Interviewer: A lone phenylalanine sits among charged side chains at this site on an HTH luxR-type domain-containing protein from a Gemmatimonadota bacterium. The binder is an antibody Fv.

The target sequence is: MTRIAIVASSEKLRSSLAAALRASDDFEVVGVAASSAGVPPSADIVLVARGAELSPTGRQPTSGEVVGTTLSNREREILALLADGLVNKQIAARLGISTNTVKTHLELLFDKLGVATRAEAVATGVKRGLLLL

The starting Fv is: VH: QVQLQQSAAELARPGASVKMSCKASGYTFTDYNMHWIKQRPGQGLEWIGYIDPDDGDTEYNQKFRDKTTLTADKSSSTAYMQLSSLTSEDSAVYYCARADEDDPESEYWGQGTLVTVSA VL: QAVVTQESALTTSPGETVTLTCRSSTGVSITRYVVNWVQEKPDHLFTGLIGGTSNRFPGVPARFSGSLIGDKAALTITGAQTEDEAIYFCALTRLDKWVFGGGTKLTVL

The predicted pose of the binder on its target:
């Protein structure tokens, strides 16, 4: 069971994300916080909404290291393009890669998000604060 | 009405090739992937692969990658499957099917094309 | 790669409720797939029944329903009819790749 902490400045977003994650048997929500200072050390993954200050470079609050993994830069790019409604060939053209490479990235992205469809990927991305619509 | 009309049965010799067709009507051909499925007598279904008729992009089940070639002709709204180097294991009914994972109400099947490989 | 398991055969009677199941035999959760159900009747007549795990296709009788039950996808026929005698396949799909189950032969006596 993957332990997840949620960091978002919006109480509504924290509640919505927590509810969506608790509906799955694959996740345990171990923390819900407005800032990185509230992240428990037991978290395997920290989900950070836009506007919450977490940085791999350490320019953030003086306590609490980020624990867990997030999407890679490429995975974030592809997720954003899915949310814009681009199909695989348009994504491939935008990123300067082949459609087969896009399909490979989508498989990895879907595995990380635990989803089966493009629509689910976008919805999950919004729910987890990986997309801002 | 969405319809997928497949070509007539094929009788072929081992080592030959056959090319069958699936003519689509009742929708915009380039908006949906066209899938191909194999059914041998007394056996279940095997997914062969799909083609995106808009740009010709394909995906194959690895088992069929060296056996099959999928193509599409936008001007005639027709998808094609070619089977090469035929053996008795290729004797089956082959179906085309239109589907889209993001539109769960969109799956339609053709009537099938029987391929018989006989010495 | 998923291996998809269905009951090989089930027998029911007109008016009875019957549930067909579809399970991935790997460690991958069924929720990682979109589950579709198709019906095969004599003379190779394939009709889609359920898409998106639970969405009935247009024209499919209301007695057919799709759901998830635990780690399985289920097709339930509430009030089976003699015309429902057929072979039922589930297909697990993801990124437009399909894996079919072996099919369940439903007999209605």
């Amino acid at each position: 069971m993957t332990r997840i902490a949620i960091v978002a400045s919006s109480e509504k977003l924290r509640s919505s994300l927590a509810a969506a994650l608790r509906a799955s048997d694959d996740f345990e929500v171990v923390g819900v916080a407005a800032s990185s200072a509230g992240v428990p050390p037991s978290a395997d993954i920290v989900l950070v909404a836009r506007g919450a200050e977490l940085s791999p470079t350490g320019r953030q609050p003086t306590s609490g290291e980020v624990v867990g993994t997030t999407l890679s830069n490429r995975e974030r790019e592809i997720l954003a393009l899915l949310a814009d409604g681009l199909v695989n060939k348009q994504i491939a053209a935008r990123l300067g890669i082949s459609t087969n490479t896009v399909k490979t990235h989508l498989e990895l992205l879907f595995d990380k998000l635990g989803v089966a469809t493009r629509a689910e990927a976008v919805a999950t991305g919004v729910k987890r604060g990986l997309l801002l619509l | 009405q969405v319809q997928l009309q497949q070509s007539a049965a094929e009788l072929a010799r081992p080592g030959a090739s056959v090319k069958m067709s699936c003519k689509a009507s009742g929708y915009t051909f380039t908006d949906y992937n066209m899938h191909w499925i194999k059914q041998r007598p007394g056996q279940g279904l095997e997914w062969i692969g799909y083609i995106d008729p808009d740009d010709g992009d394909t995906e194959y089940n690895q088992k069929f990658r060296d056996k099959t070639t999928l193509t599409a002709d936008k001007s005639s709204s027709t998808a094609y499957m070619q089977l090469s180097s035929l053996t008795s294991e290729d004797s089956a009914v082959y179906y085309c099917a239109r589907a889209d994972e993001d539109d769960p109400e969109s799956e339609y099947w053709g009537q099938g094309t029987l391929v018989t490989v006989s010495a | 790669q998923a291996v998809v398991t269905q009951e090989s055969a089930l027998t029911t009677s007109p008016g009875e409720t019957v549930t067909l199941t579809c399970r991935s035999s790997t460690g991958v959760s069924i929720t990682r797939y979109v589950v579709n159900w198709v019906q095969e009747k004599p003379d190779h007549l394939f009709t889609g029944l359920i898409g998106g795990t639970s969405n009935r296709f247009p024209g499919v009788p209301a007695r057919f329903s799709g759901s998830l039950i635990g780690d399985k996808a289920a097709l339930t026929i509430t009030g089976a009819q003699t015309e429902d005698e057929a072979i039922y396949f589930c297909a697990l799909t993801r990124l437009d790749k399909w894996v079919f189950g072996g099919g369940t032969k439903l007999t209605v006596l």

How do they meet?

Designer: Every structure and outcome here is computed, with no measured affinity behind it. Binder residues carry VH or VL and are numbered sequentially along each chain; the others are the target's. Acidic side chains in CDR-H2 pair with Lys89 and Lys103. VL Leu95 rests against Leu106, Glu107 and that phenylalanine, Phe110. Nearby, VL Arg32 and VL Arg94 form salt bridges with Asp111, and VL Lys97 with Glu107.

Interviewer: What does tyrosine in place of VL Arg32 do?

Designer: It is predicted to be tolerated, without gain, so the parent sequence stays. This CDR-L1 arginine bonds to Asp111's side chain and backbone and touches Gly114, whereas tyrosine simply leans on Asp111. A new salt bridge between VH Asp55 and Lys89 may compensate.

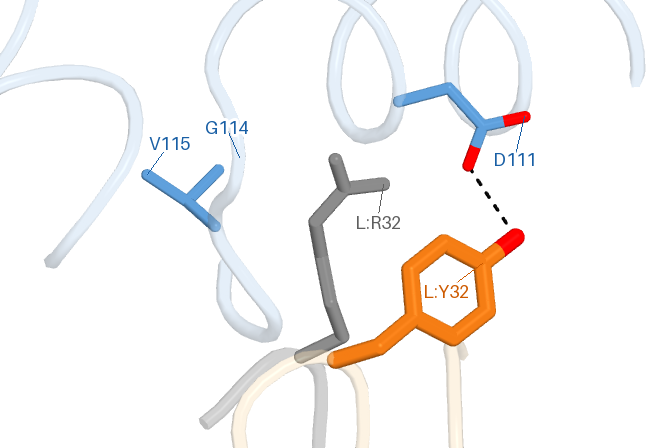
Tyrosine (orange) in place of VL Arg32 (gray), with target Asp111, Gly114 and Val115 in blue. Throughout, dashed lines are the polar contacts of just the one model drawn; the discussion ignores those that don't recur across predictions.

Interviewer: And asparagine in place of VH Tyr50, glutamate in place of VH Asp102 and lysine in place of VL Arg94?

Designer: That design scores about level and is not kept. The pose shifts, and asparagine loses tyrosine's hydrogen bond to Lys103. Glutamate adds a salt bridge to Arg118, while lysine holds Asp111 but leaves Phe110. Gains and losses may cancel.

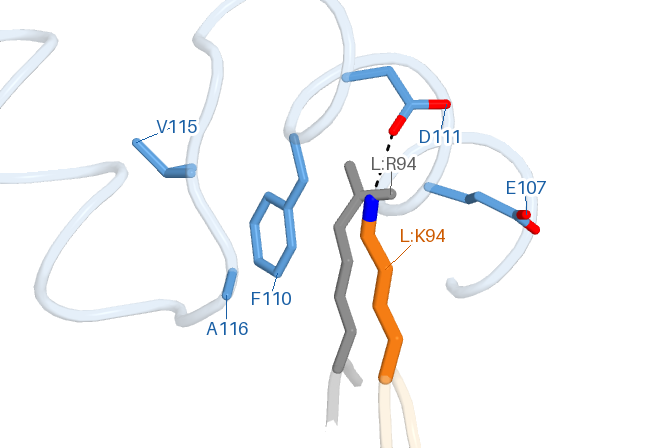
Lysine in place of VL Arg94, with target Glu107, Phe110 and Asp111.

Interviewer: What about aspartate in place of VH Glu101?

Designer: It is a better predicted binder and becomes the parent sequence. Glutamate grazes Ala116 and Thr117, and aspartate only Thr117, but neighbouring VH Asp102 gains a hydrogen bond to the Ala119 backbone. The shorter side chain may let CDR-H3 settle more comfortably.

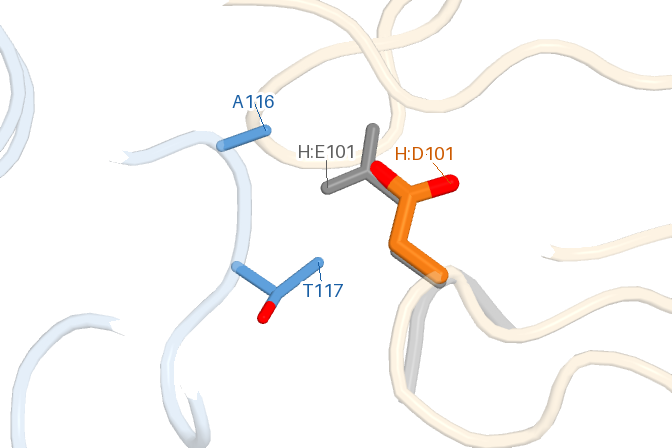
Aspartate in place of VH Glu101, with target Ala116 and Thr117.

Interviewer: How about phenylalanine in place of VH Tyr50, serine in place of VL Thr31 and isoleucine in place of VL Leu95?

Designer: Together they score below the parent sequence. Beforehand, tyrosine and threonine only brush Lys103 and Ala116 respectively, while leucine covers the Phe110 patch. The variant has no reliable pose, and no single edit can take the blame.

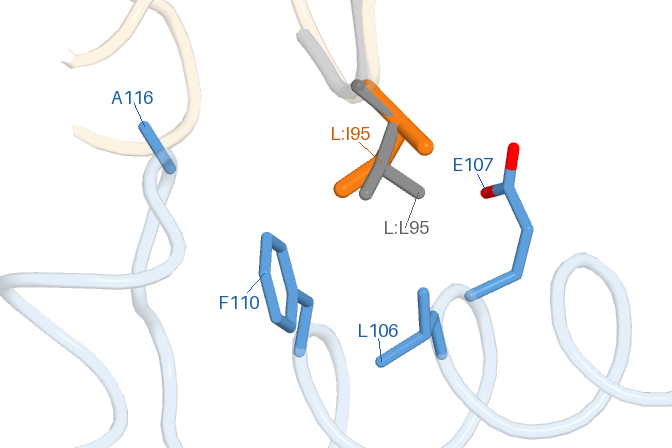
Isoleucine in place of VL Leu95, overlaid on the earlier pose, with target Leu106, Glu107 and Phe110.

Interviewer: Aspartate in place of VH Asn33?

Designer: That is expected to be a weaker binder. This CDR-H1 asparagine has no lasting target contact, and the variant cannot be placed confidently, so contacts do not explain the result.

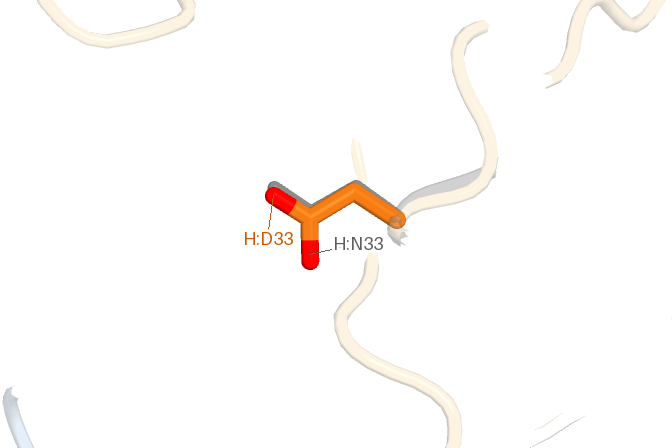
Aspartate in place of VH Asn33, overlaid on the earlier pose, with no target residue close enough to draw.

Interviewer: What happens with alanine in place of VL Arg32?

Designer: It scores about the same, and the parent sequence is unchanged. The Asp111 salt bridge and Gly114 contact give way to a faint touch on Val115 and Ala116. As with tyrosine, the positive charge here looks dispensable.

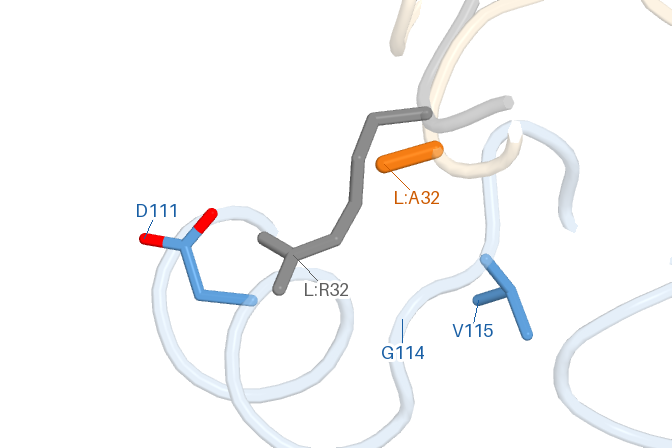
Alanine in place of VL Arg32, with target Asp111, Gly114 and Val115.

Interviewer: And phenylalanine in place of VH Asp102, threonine in place of VL Asn55 and isoleucine in place of VL Leu95?

Designer: The combination is predicted to be damaging. The aspartate hydrogen-bonds to Thr117 and the backbone of Arg118 and Ala119, which a phenyl ring cannot do. That is a plausible cause, but the leucine by Phe110 changes too, as does a CDR-L2 asparagine with no steady contact, and no trustworthy pose emerges.

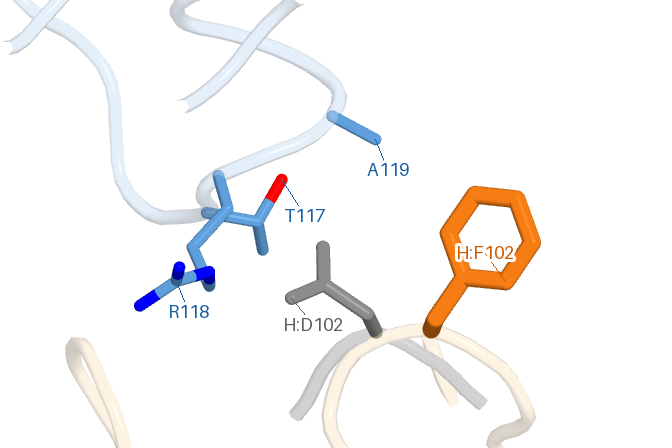
Phenylalanine in place of VH Asp102, overlaid on the earlier pose, with target Thr117, Arg118 and Ala119.

Interviewer: How does tyrosine in place of VL Lys97 fare?

Designer: It is a poorer predicted binder. Neutral tyrosine cannot reproduce this CDR-L3 lysine's salt bridge to Glu107, which may matter in this parent sequence. The new arrangement is uncertain.

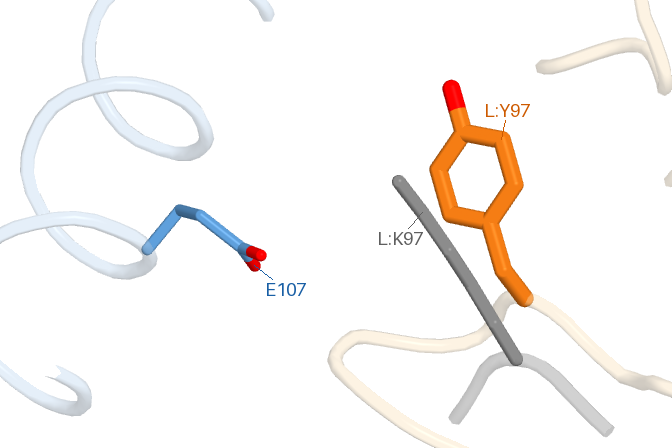
Tyrosine in place of VL Lys97, with target Glu107.

Interviewer: And tyrosine in place of VL Arg94?

Designer: That scores far below the parent sequence, with no dependable pose. Arginine pairs with Asp111, as lysine does in the earlier combination, so positive charge at this CDR-L3 position seems important.

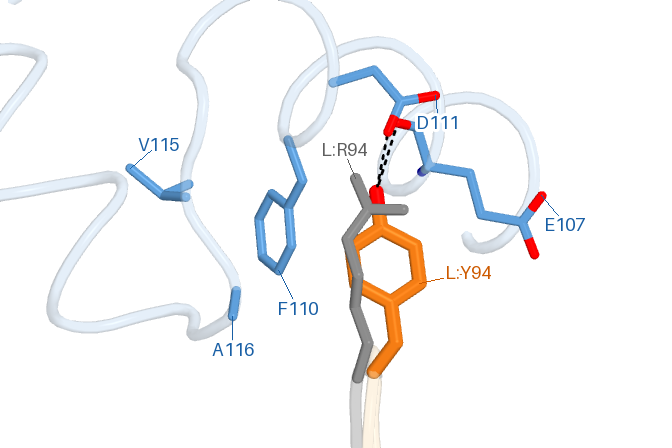
Tyrosine in place of VL Arg94, with target Phe110, Asp111 and Val115.

Interviewer: What of aspartate in place of VH Thr58, glutamate in place of VH Asp103 and glutamine in place of VL Arg32?

Designer: This design is expected to be a stronger binder, and all three edits carry forward. VH position 58 trades a backbone hydrogen bond to Lys103 for a slight touch on Asn100, and VH position 103 has no steady contact either way. Glutamine gives up Asp111 and skims the loop from Gly114 to Ala116.

The pose also shifts. VH Asp52 and VH Asp54 gain salt bridges to Lys89, and VH Asp101 hydrogen-bonds to Asn88, while VH Asp57 and VH Glu59 release Lys103. The benefit may come from this rearrangement, but no edit can be credited alone.

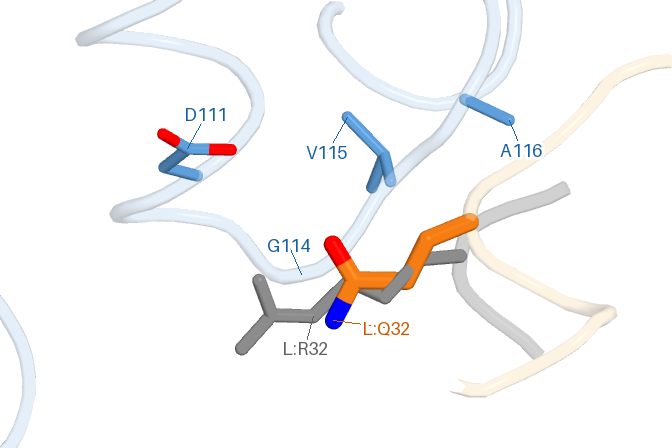
Glutamine in place of VL Arg32, with target Asp111, Gly114, Val115 and Ala116.

Interviewer: Arginine in place of VL Ser29?

Designer: It is predicted to be neutral and is not adopted. Serine makes no stable contact, and arginine only just reaches Gly114, suggesting that this part of CDR-L1 is peripheral.

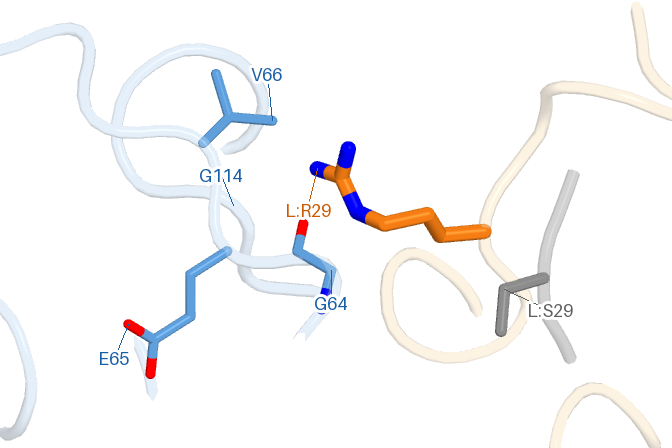
Arginine in place of VL Ser29, with target Gly64, Glu65, Val66 and Gly114.

Interviewer: What about glutamine in place of VH Asp101, tyrosine in place of VL Arg94 and glutamate in place of VL Asp96?

Designer: That design is far inferior by the score, and its pose is unresolved. In the parent sequence both aspartates pair with Lys103, VH Asp101 also bonds to Asn88, and the arginine holds Asp111 and the Val115 backbone. Tyrosine alone is very costly in the earlier design, so it probably contributes here.

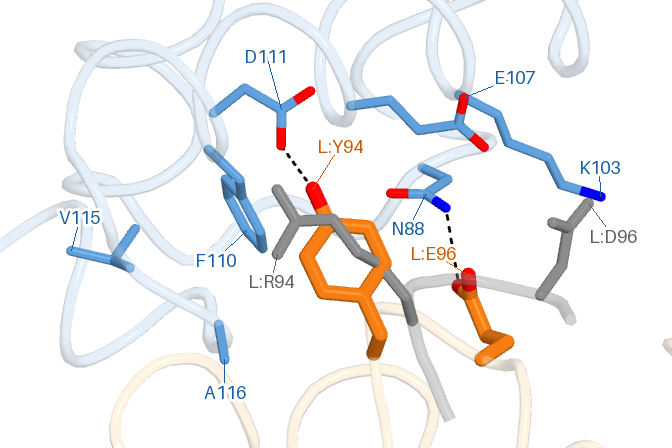
Tyrosine in place of VL Arg94 and glutamate in place of VL Asp96, with target Lys103, Phe110 and Asp111.

Interviewer: And glutamate in place of VL Asp96 by itself?

Designer: It is expected to be a weaker binder. Aspartate nestles against Lys103 in a salt bridge, whereas glutamate makes no steady contact. VH Asp101 also loses Asn88 and Lys103, though salt bridges form elsewhere, including VL Lys97 with Glu107. Since the charge is unchanged, the extra length probably fits badly.

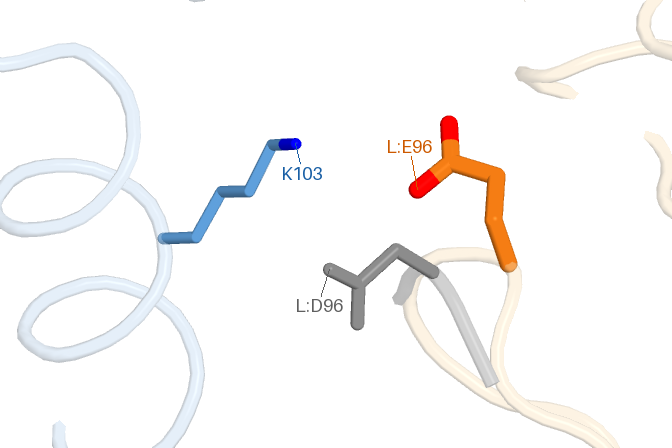
Glutamate in place of VL Asp96, with target Lys103.

Interviewer: What does tryptophan in place of VH Asp55 do?

Designer: It is predicted to be tolerated, leaving the parent sequence as it is. Aspartate hardly reaches Lys89, while the large ring lies against it, and VH Asp57 gains a hydrogen bond to Thr99. The added contact brings no evident benefit.

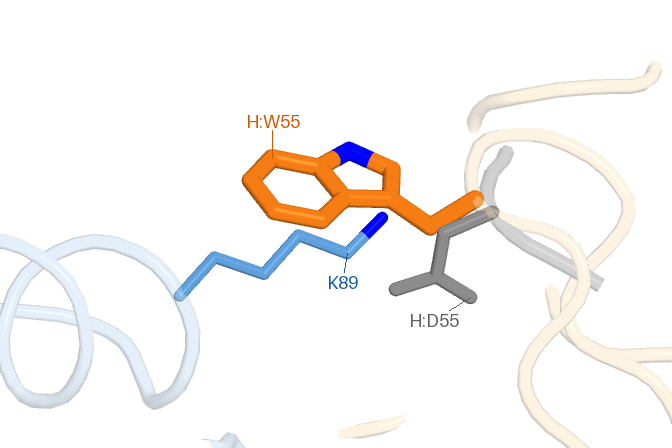
Tryptophan in place of VH Asp55, with target Lys89.

Interviewer: And isoleucine in place of VL Leu95 by itself?

Designer: That is predicted to be advantageous, and it is kept. Isoleucine retains leucine's contacts with Leu106, Glu107 and Phe110 and adds Lys103, so branching nearer the backbone may suit this helix face. VH Asp101 gains a backbone hydrogen bond to Asn88, although VL Asp96 loses its salt bridge to Lys103. The earlier combinations containing isoleucine probably suffer from their other edits or their different parent sequence.

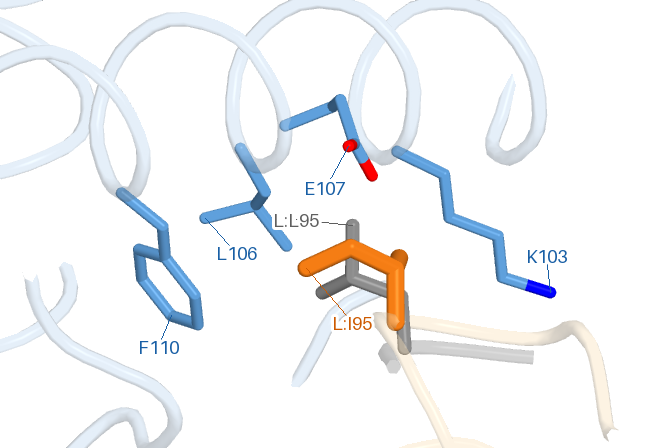
Isoleucine in place of VL Leu95, with target Lys103, Leu106, Glu107 and Phe110.

Interviewer: Which design is best overall?

Designer: This one, which scores far above the start, with moderate confidence in its modelled interface. It carries VH Asp58, VH Asp101, VH Glu103, VL Gln32 and VL Ile95.

Its sequence is: VH: QVQLQQSAAELARPGASVKMSCKASGYTFTDYNMHWIKQRPGQGLEWIGYIDPDDGDDEYNQKFRDKTTLTADKSSSTAYMQLSSLTSEDSAVYYCARADDDEPESEYWGQGTLVTVSA VL: QAVVTQESALTTSPGETVTLTCRSSTGVSITQYVVNWVQEKPDHLFTGLIGGTSNRFPGVPARFSGSLIGDKAALTITGAQTEDEAIYFCALTRIDKWVFGGGTKLTVL

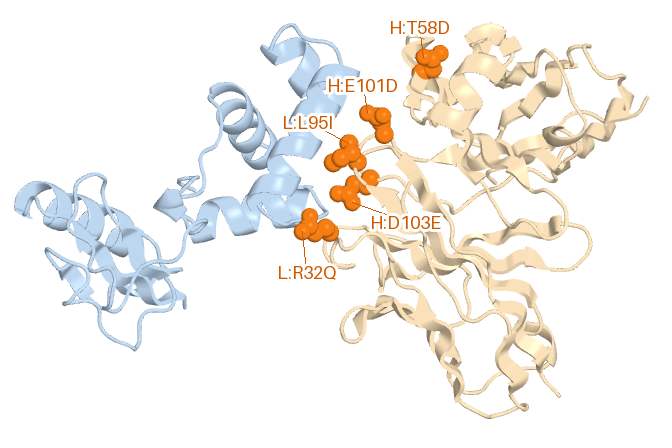
The whole final complex, with the target pale blue, the binder pale orange and side chains that differ from the start as orange spheres.

Interviewer: So what does this target want from a binder?

Designer: The predictions favor a branched hydrophobic side chain, isoleucine, at VL position 95 against Leu106 and Phe110, beside a positive VL Arg94 for Asp111. They favor acids facing the basic residues: VH Asp52 and VH Asp54 at Lys89, VH Asp101 at Lys103 and VH Asp102 at Arg118, with the latter two also bonding to Asn88. VH Tyr50 offers Lys103 a hydrogen bond, and a short VL Asp96 sits against it.

They disfavor lengthening VH Asp101 or VL Asp96 to glutamate, aspartate at VH position 33, and tyrosine at VL position 97 or especially 94. VL positions 29 and 32 and VH position 55 appear more forgiving.